Substitutions in a helical minibinder directed at an NlpC/P60 domain-containing protein

The target was an NlpC/P60 domain-containing protein from Nonlabens, addressed with a 74-residue minibinder. No binder described here was made or assayed, and all structures and outcomes were computed.

Target sequence: MSFLLVFTAALVSCGSQKPQVITTKAEAQELSSQDRTTQNTNVVPTRSRRKETTSDEIESEINEEEIAESTESLTTIDAAIQYAMEYQGTRYRYGGSTNKGMDCSGLINVSFDKAGEQVPRTSMSLFQATQPIDIKEIQKGDLMFFATGRDRKKINHVALVTEVTPAEIRFIHATVSQGVTISSLNEPYWLGKYLSSGRLF

Starting binder: QEEDEKFKKLKKEFLKTLEELKKERKKLSEEEFIKKLSNVFKSFYEELEKNGSYEQQLEFNYDFIEFIMEIKKQ

Here is the predicted structure of the unmutated complex.
Amino acid sequence: MSFLLVFTAALVSCGSQKPQVITTKAEAQELSSQDRTTQNTNVVPTRSRRKETTSDEIESEINEEEIAESTESLTTIDAAIQYAMEYQGTRYRYGGSTNKGMDCSGLINVSFDKAGEQVPRTSMSLFQATQPIDIKEIQKGDLMFFATGRDRKKINHVALVTEVTPAEIRFIHATVSQGVTISSLNEPYWLGKYLSSGRLF
Amino acid sequence: QEEDEKFKKLKKEFLKTLEELKKERKKLSEEEFIKKLSNVFKSFYEELEKNGSYEQQLEFNYDFIEFIMEIKKQ
């Protein structure tokens, strides 16, 4: 009786589930930001450093030289974010960590390394090395972990939080479809894939 | 206190709307379902953008994210 084999063949609706469509991601990007690249690019260290120096002018002039050097130094977090921003548009490449190609954890690894902090190379090892952070406590510089594969509970993607506002949480990451880009947790695609957050320091 | 009561009422209506949408869960892909929930969130959040405090806006956004994460566990 070949009837059972026909049922098995009918069950081979093989990967016909709707793929993650580019339209959905583009729509989510539109929702996330109207000034996604321009605003982040305009947060130049020079401007931030100038404002920060002005704010600290009330400190003692006696120690101004030591304080000025400490104040002019970007925090490790701010420096890592700036280095990551320089990779925007870099194409995705599994195992990549250069401007020739970048994977998700490679972006994190190289950006922190350039900022003077050595961190783990893989999404899972980054997850294991971070302190768990409740979404209500998230800050720029925190890492966000996602499950983009078939196993909805297995971390395989990581991003670096760049900005937290009442409206949204923005992060930079290397994606297969758009390379290194800034996304928002308000985007339904990324919201659906989000699993947890962690803090390196 | 009147603003606090408006916020509580807004959240109650929002959560009620999300609960009704959960009945459509099995008819949609997860991405389509989360997109519907996110669109409802956006429409309710527009009221908070105009009239809500910074803390109310944060709370509303984080509560939505937690709602989504809880649904994904089911």

The site comprised target residues Ile135 to Ile138, Val164 to Ile169 and Leu185 to Leu195, spanning loops, strands and a short helix, and faced the binder's second and third helices. All substitutions were in the binder. Each variant was built on and compared with the template, the best design up to that point, which was retained unless a replacement is stated.

S38E was predicted to be a large setback. Ser38, in the second helix, had only grazed target Asn186, Pro188 and Leu191, and the variant could not be placed reliably on the target. A carboxylate is costly to bury and was probably ill suited to the nonpolar proline and leucine.

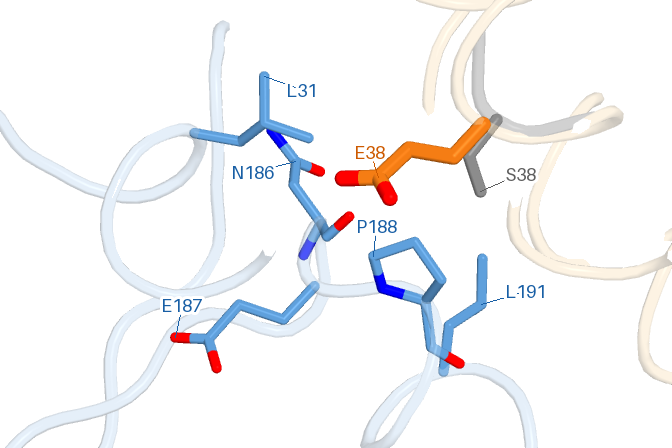
S38E laid onto the template's pose near target Asn186, Glu187, Pro188 and Leu191, with the old side chain gray, the new one orange and target residues blue. These views use one predicted model apiece and draw its polar contacts as dashes; only those that persist from model to model count as bonds in the text.

The Y54S/L58V variant was modelled as a weaker binder than the template. Both third-helix positions still touched target Pro166, while binder Tyr62 gained Ile169 and binder Lys72 lost its packing against Gly192. The smaller side chains may have covered the proline less well, although their effects could not be separated.

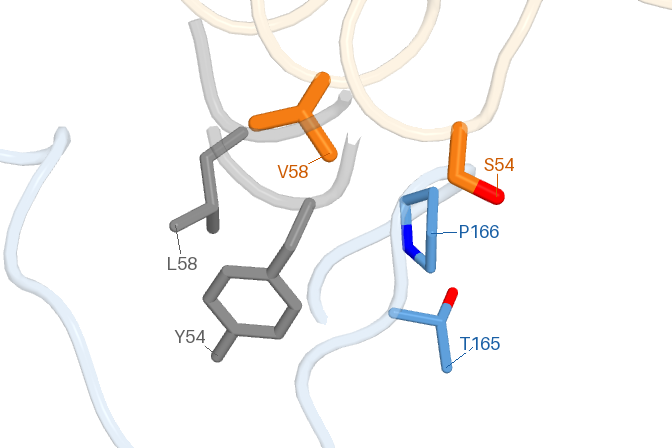
Y54S and L58V beside target Thr165 and Pro166.

Against the target, Y62F was predicted to perform better than the template. Tyr62, in the third helix, had rested on target Lys136, whereas phenylalanine also reached Ile135 and Ile138. Removing the hydroxyl plausibly let the ring settle into this hydrophobic patch. Binder Asn61 also exchanged a hydrogen bond to the Ala167 backbone for one to Asn186. This variant became the template.

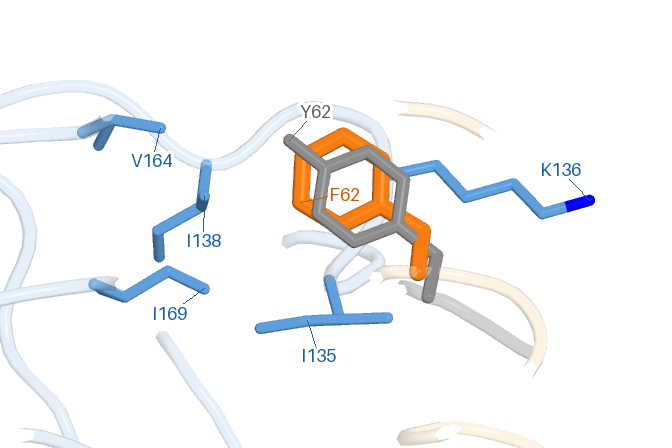
Y62F among target Ile135, Lys136, Ile138, Val164 and Ile169.

For Q57V/I68N, the computed verdict was a large loss. Gln57 had lain against target Pro166 and Ile68 against Leu191, but the variant had no dependable binding mode. A polar amide facing the leucine could be responsible, as could a short, branched valine that favors helices poorly.

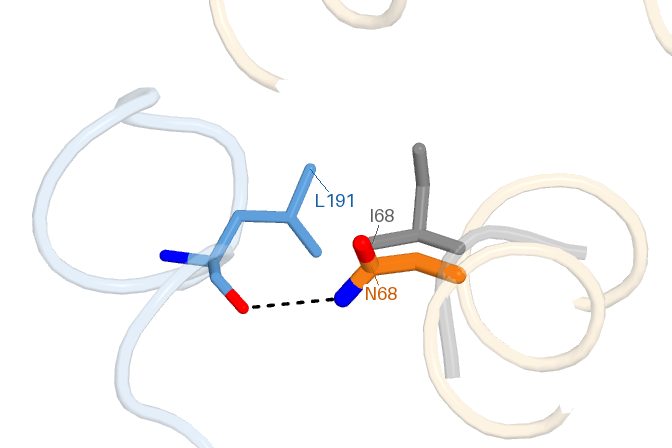
I68N beside target Leu191.

Together, V40S and E49K raised the predicted affinity. Neither second-helix position made a persistent target contact before or after, so local contacts did not explain the gain. Elsewhere, binder Leu58 gained target Val164 and Thr165, Asn61 came to rest on Pro166, and Tyr45 lost a hydrogen bond to the Ala167 backbone, suggesting an indirect adjustment of fit. Both substitutions entered the template, alongside Y62F.

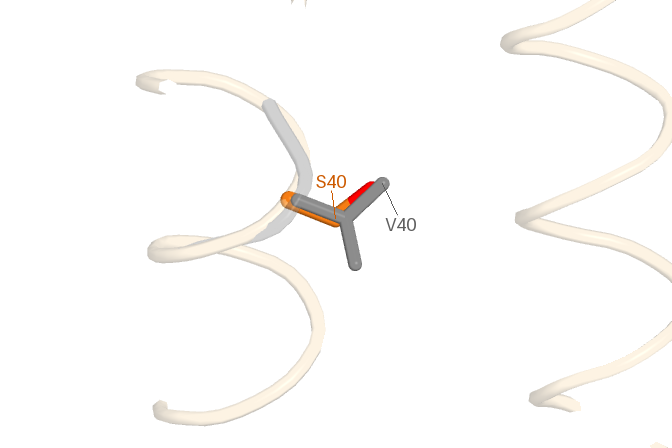
V40S, with the old binder laid onto the new pose and no target residue near enough to draw.

E66R was likely a wash in predicted binding. Glu66, in the third helix, had formed a salt bridge with target Lys136. Arginine paired with Asp134 instead but placed its positive charge near Lys136. Both side chains lay against Ile135 and Lys136, and the charge reversal apparently traded one favorable pairing for another.

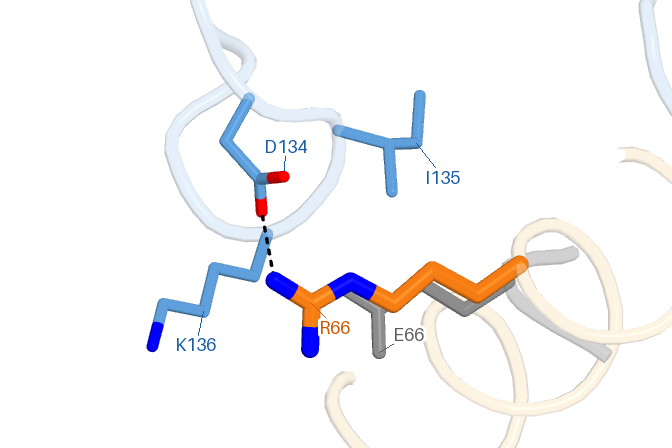
E66R near target Asp134, Ile135 and Lys136.

The Y45T/Q57R variant was expected to bind more weakly than the template. Tyr45 had extended from the second helix to target Pro166 and Ala167, a contact that threonine did not sustain. Arg57 lay on Pro166 as glutamine had. Loss of the aromatic ring was thus the likelier cause, although it was not tested alone.

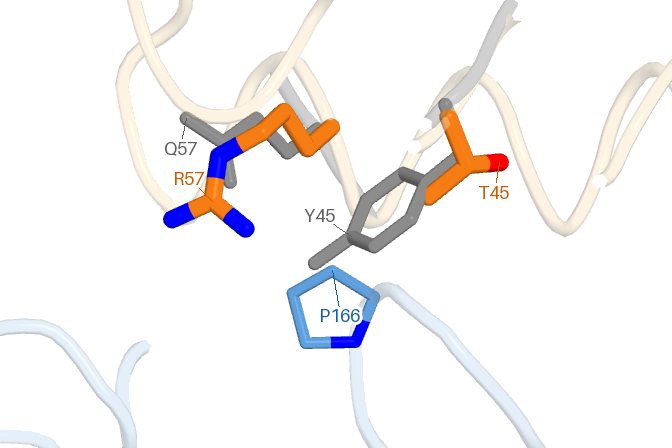
Y45T and Q57R near target Pro166, with the old binder laid onto the new pose.

K35E/K73Q performed on par with the template in the predictions. Glu35 touched target Pro188 as lysine had, suggesting that this second-helix contact depended little on charge. Position 73, at the end of the third helix, stayed free of the target, and binder Leu58 lost Val164 without evident cost.

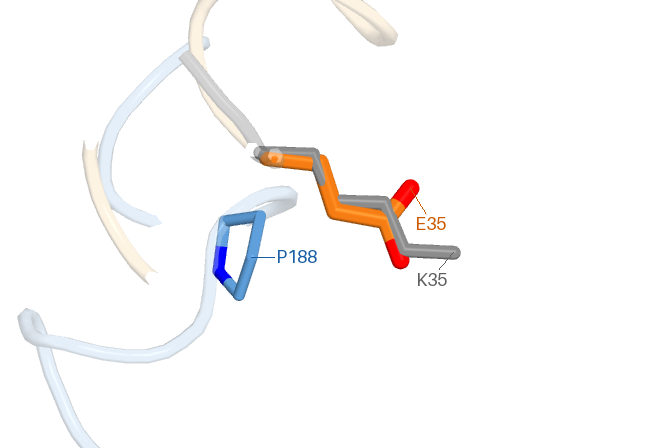
K35E beside target Pro188.

The computed verdict on K35R/N61Q was neutral. Arg35 preserved the contact with target Pro188. The longer Gln61 kept the asparagine's hydrogen bonds to the Thr165 and Pro166 backbone and added others to that of Glu168 and Ile169, but gave up Asn186. Binder Leu58, Phe62 and Ile65 lost Val164, Ile169 and Leu191, respectively, which may have offset the added bonding.

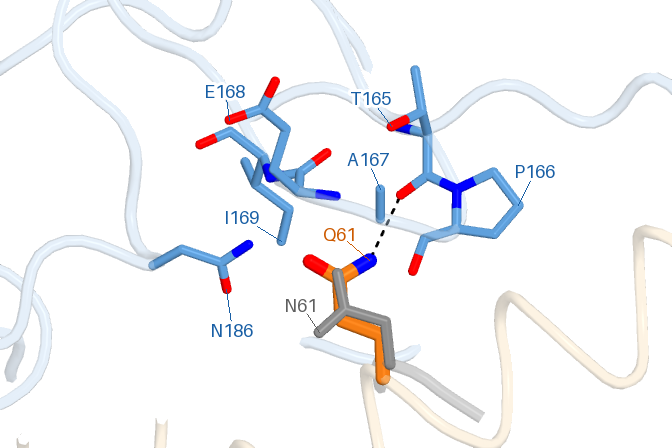
N61Q beside target Thr165 to Ile169 and Asn186.

S38I left the predicted affinity essentially unchanged. Isoleucine rested on target Asn186, Pro188 and Leu191, which serine had scarcely reached, and binder Glu31 gained Pro188 and Tyr189. However, Asn61 lost its bond to Asn186, Phe62 lost Ile169 and Ile65 lost Leu191. Tolerance of this larger residue suggested that charge, more than bulk, had penalized Glu38.

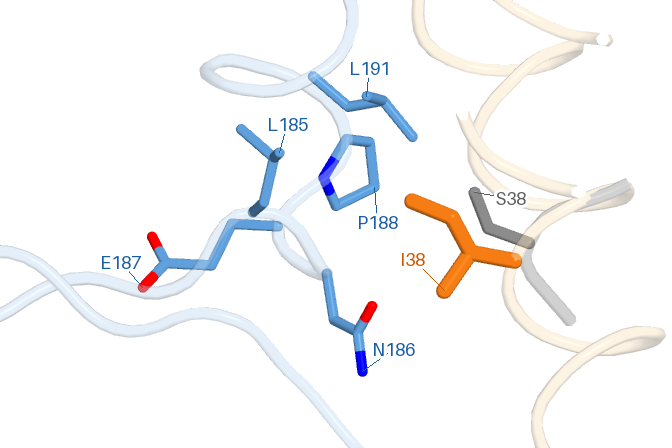
S38I beside target Leu185 to Pro188 and Leu191.

L58A was likely a major setback for predicted binding. Leu58 had spanned target Val164, Thr165 and Pro166, whereas alanine reached only the proline. The binder shifted, Tyr45 and Gln57 both lost Pro166, and Ile34 moved from Leu191 to Gly192. The leucine therefore appeared to hold this end of the interface in register.

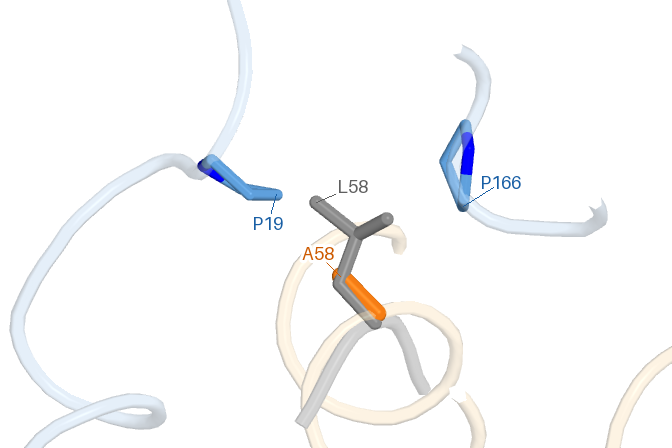
L58A near target Pro166 and Pro19, with the old binder laid onto the new pose.

The I65L variant was indistinguishable from the template in modelled binding. Ile65, in the middle of the third helix, had sat among target Ile135, Ile169, Leu185 and Leu191, and leucine retained all but Leu185. Binder Met69 gained Ile135, while Phe62 lost Ile138. This hydrophobic cluster seemed to accept either shape of aliphatic side chain.

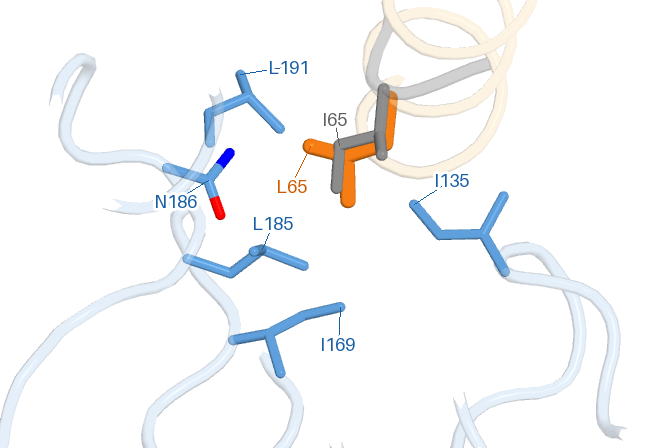
I65L among target Ile135, Ile169, Leu185, Asn186 and Leu191.

Against the target, E31K/E66D was predicted to perform worse than the template. Binder position 31 had no lasting contact with either side chain. Asp66 lost the glutamate's packing and its salt bridge to target Lys136, lay close to the like-charged Asp134, and was accompanied by a shift of the binder. Since both glutamate and arginine had served here, insufficient reach was a plausible cause, although E31K may have contributed.

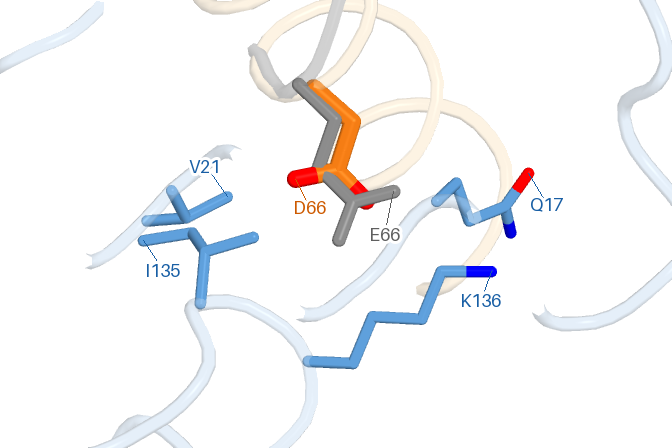
E66D near target Ile135 and Lys136, with the old binder laid onto the new pose.

For I71D, the prediction was neutral. Neither isoleucine nor aspartate engaged the target consistently from this position late in the third helix, although neighboring Lys72 lost its packing against target Gly192. The new charge was presumably tolerated because it lay outside the interface.

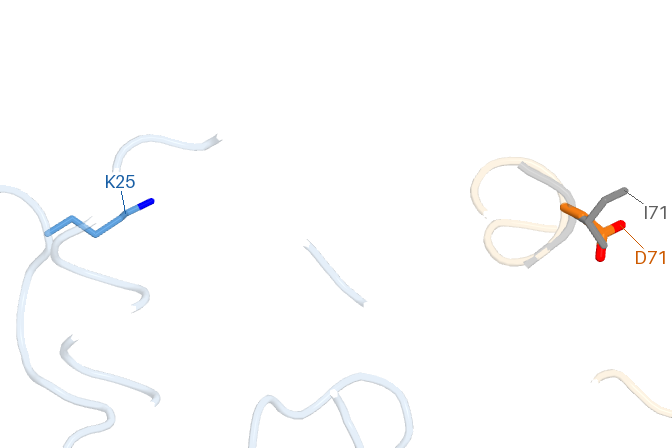
I71D near target Lys25.

Q57R and K73R together kept the computed affinity about the same. Arg57 maintained contact with target Pro166 and position 73 remained unengaged, while binder Leu58 lost Val164 and Asn61 no longer packed against Pro166. The tolerance of Arg57 here supported Y45T as the main liability in the earlier pair.

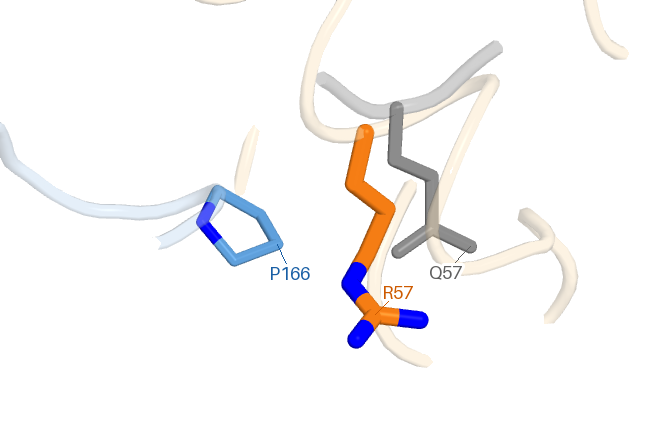
Q57R beside target Pro166, with the old binder laid onto the new pose.

Q57M/L58Y was predicted to be a setback. Tyr58 kept the leucine's contacts with target Val164, Thr165 and Pro166 and added a hydrogen bond to the Val164 backbone, but Met57 only brushed Pro166. The binder shifted: Tyr45 gained hydrogen bonds to the Pro166 and Ala167 backbone, while Asn61 lost its packing on Pro166 and Phe62 lost Val164. The bulky ring may have displaced the helix, though the methionine could not be excluded as a cause.

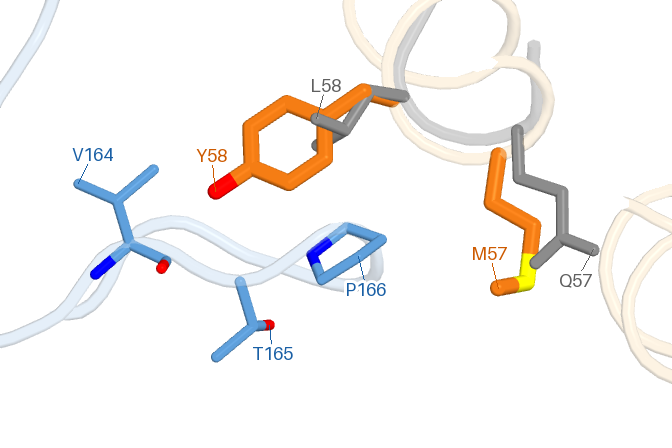
Q57M and L58Y near target Val164, Thr165 and Pro166, with the old binder laid onto the new pose.

The I65T/M69E variant was modelled as a far weaker binder than the template, and it adopted a different pose. Thr65 lost target Ile169, Leu185 and Leu191, touching only Ile135 and Lys136. Position 69 left Tyr194 and Leu195, and its glutamate formed a salt bridge with Lys136 close to the like-charged Asp134. Making both positions polar probably removed the hydrophobic packing that seated the third helix.

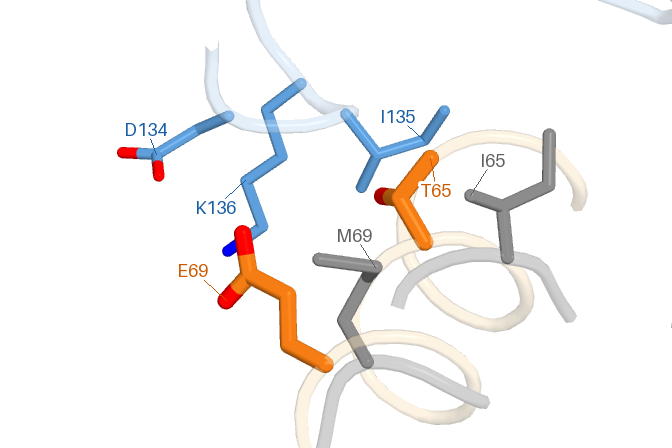
I65T and M69E near target Asp134, Ile135 and Lys136, with the old binder laid onto the new pose.

The best design overall carried V40S, E49K and Y62F. It was predicted to bind far better than the starting design, with a confidently modelled interface.

Final binder: QEEDEKFKKLKKEFLKTLEELKKERKKLSEEEFIKKLSNSFKSFYEELKKNGSYEQQLEFNFDFIEFIMEIKKQ

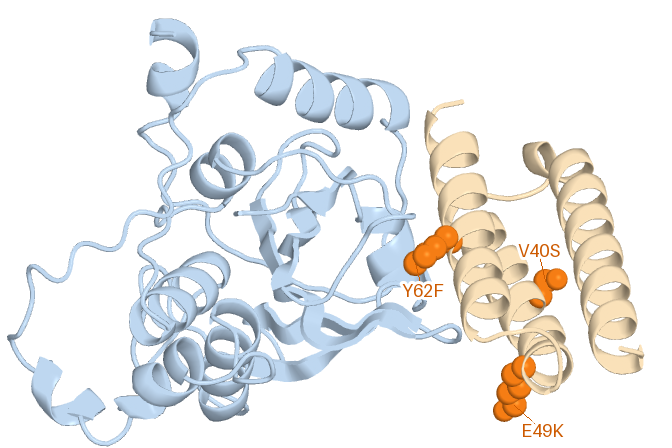
The whole final complex, with the target pale blue, the binder pale orange and the side chains that differ from the start as orange spheres.

The predictions favored a hydrophobic face along the binder's third helix: leucine at 58 over target Val164 to Pro166, phenylalanine at 62 against Ile135 and Ile138, and isoleucine or leucine at 65 among Ile135, Ile169 and Leu191. Evidence from paired substitutions also supported keeping Ile68 on Leu191, Met69 on Tyr194 and Leu195, and Tyr45 on Pro166 and Ala167. Around this core, the models accepted either amide at 61 for bonding to the target backbone and a long side chain of either charge at 66, while positions 35, 71 and 73 were permissive. Ser40 and Lys49 were favored as a pair, without direct contact. The clearest changes to avoid were glutamate at 38 and truncation of Leu58 to alanine. Less certainly, the predictions also disfavored aspartate at 66, tyrosine at 58 and polar residues at 65, 68 and 69.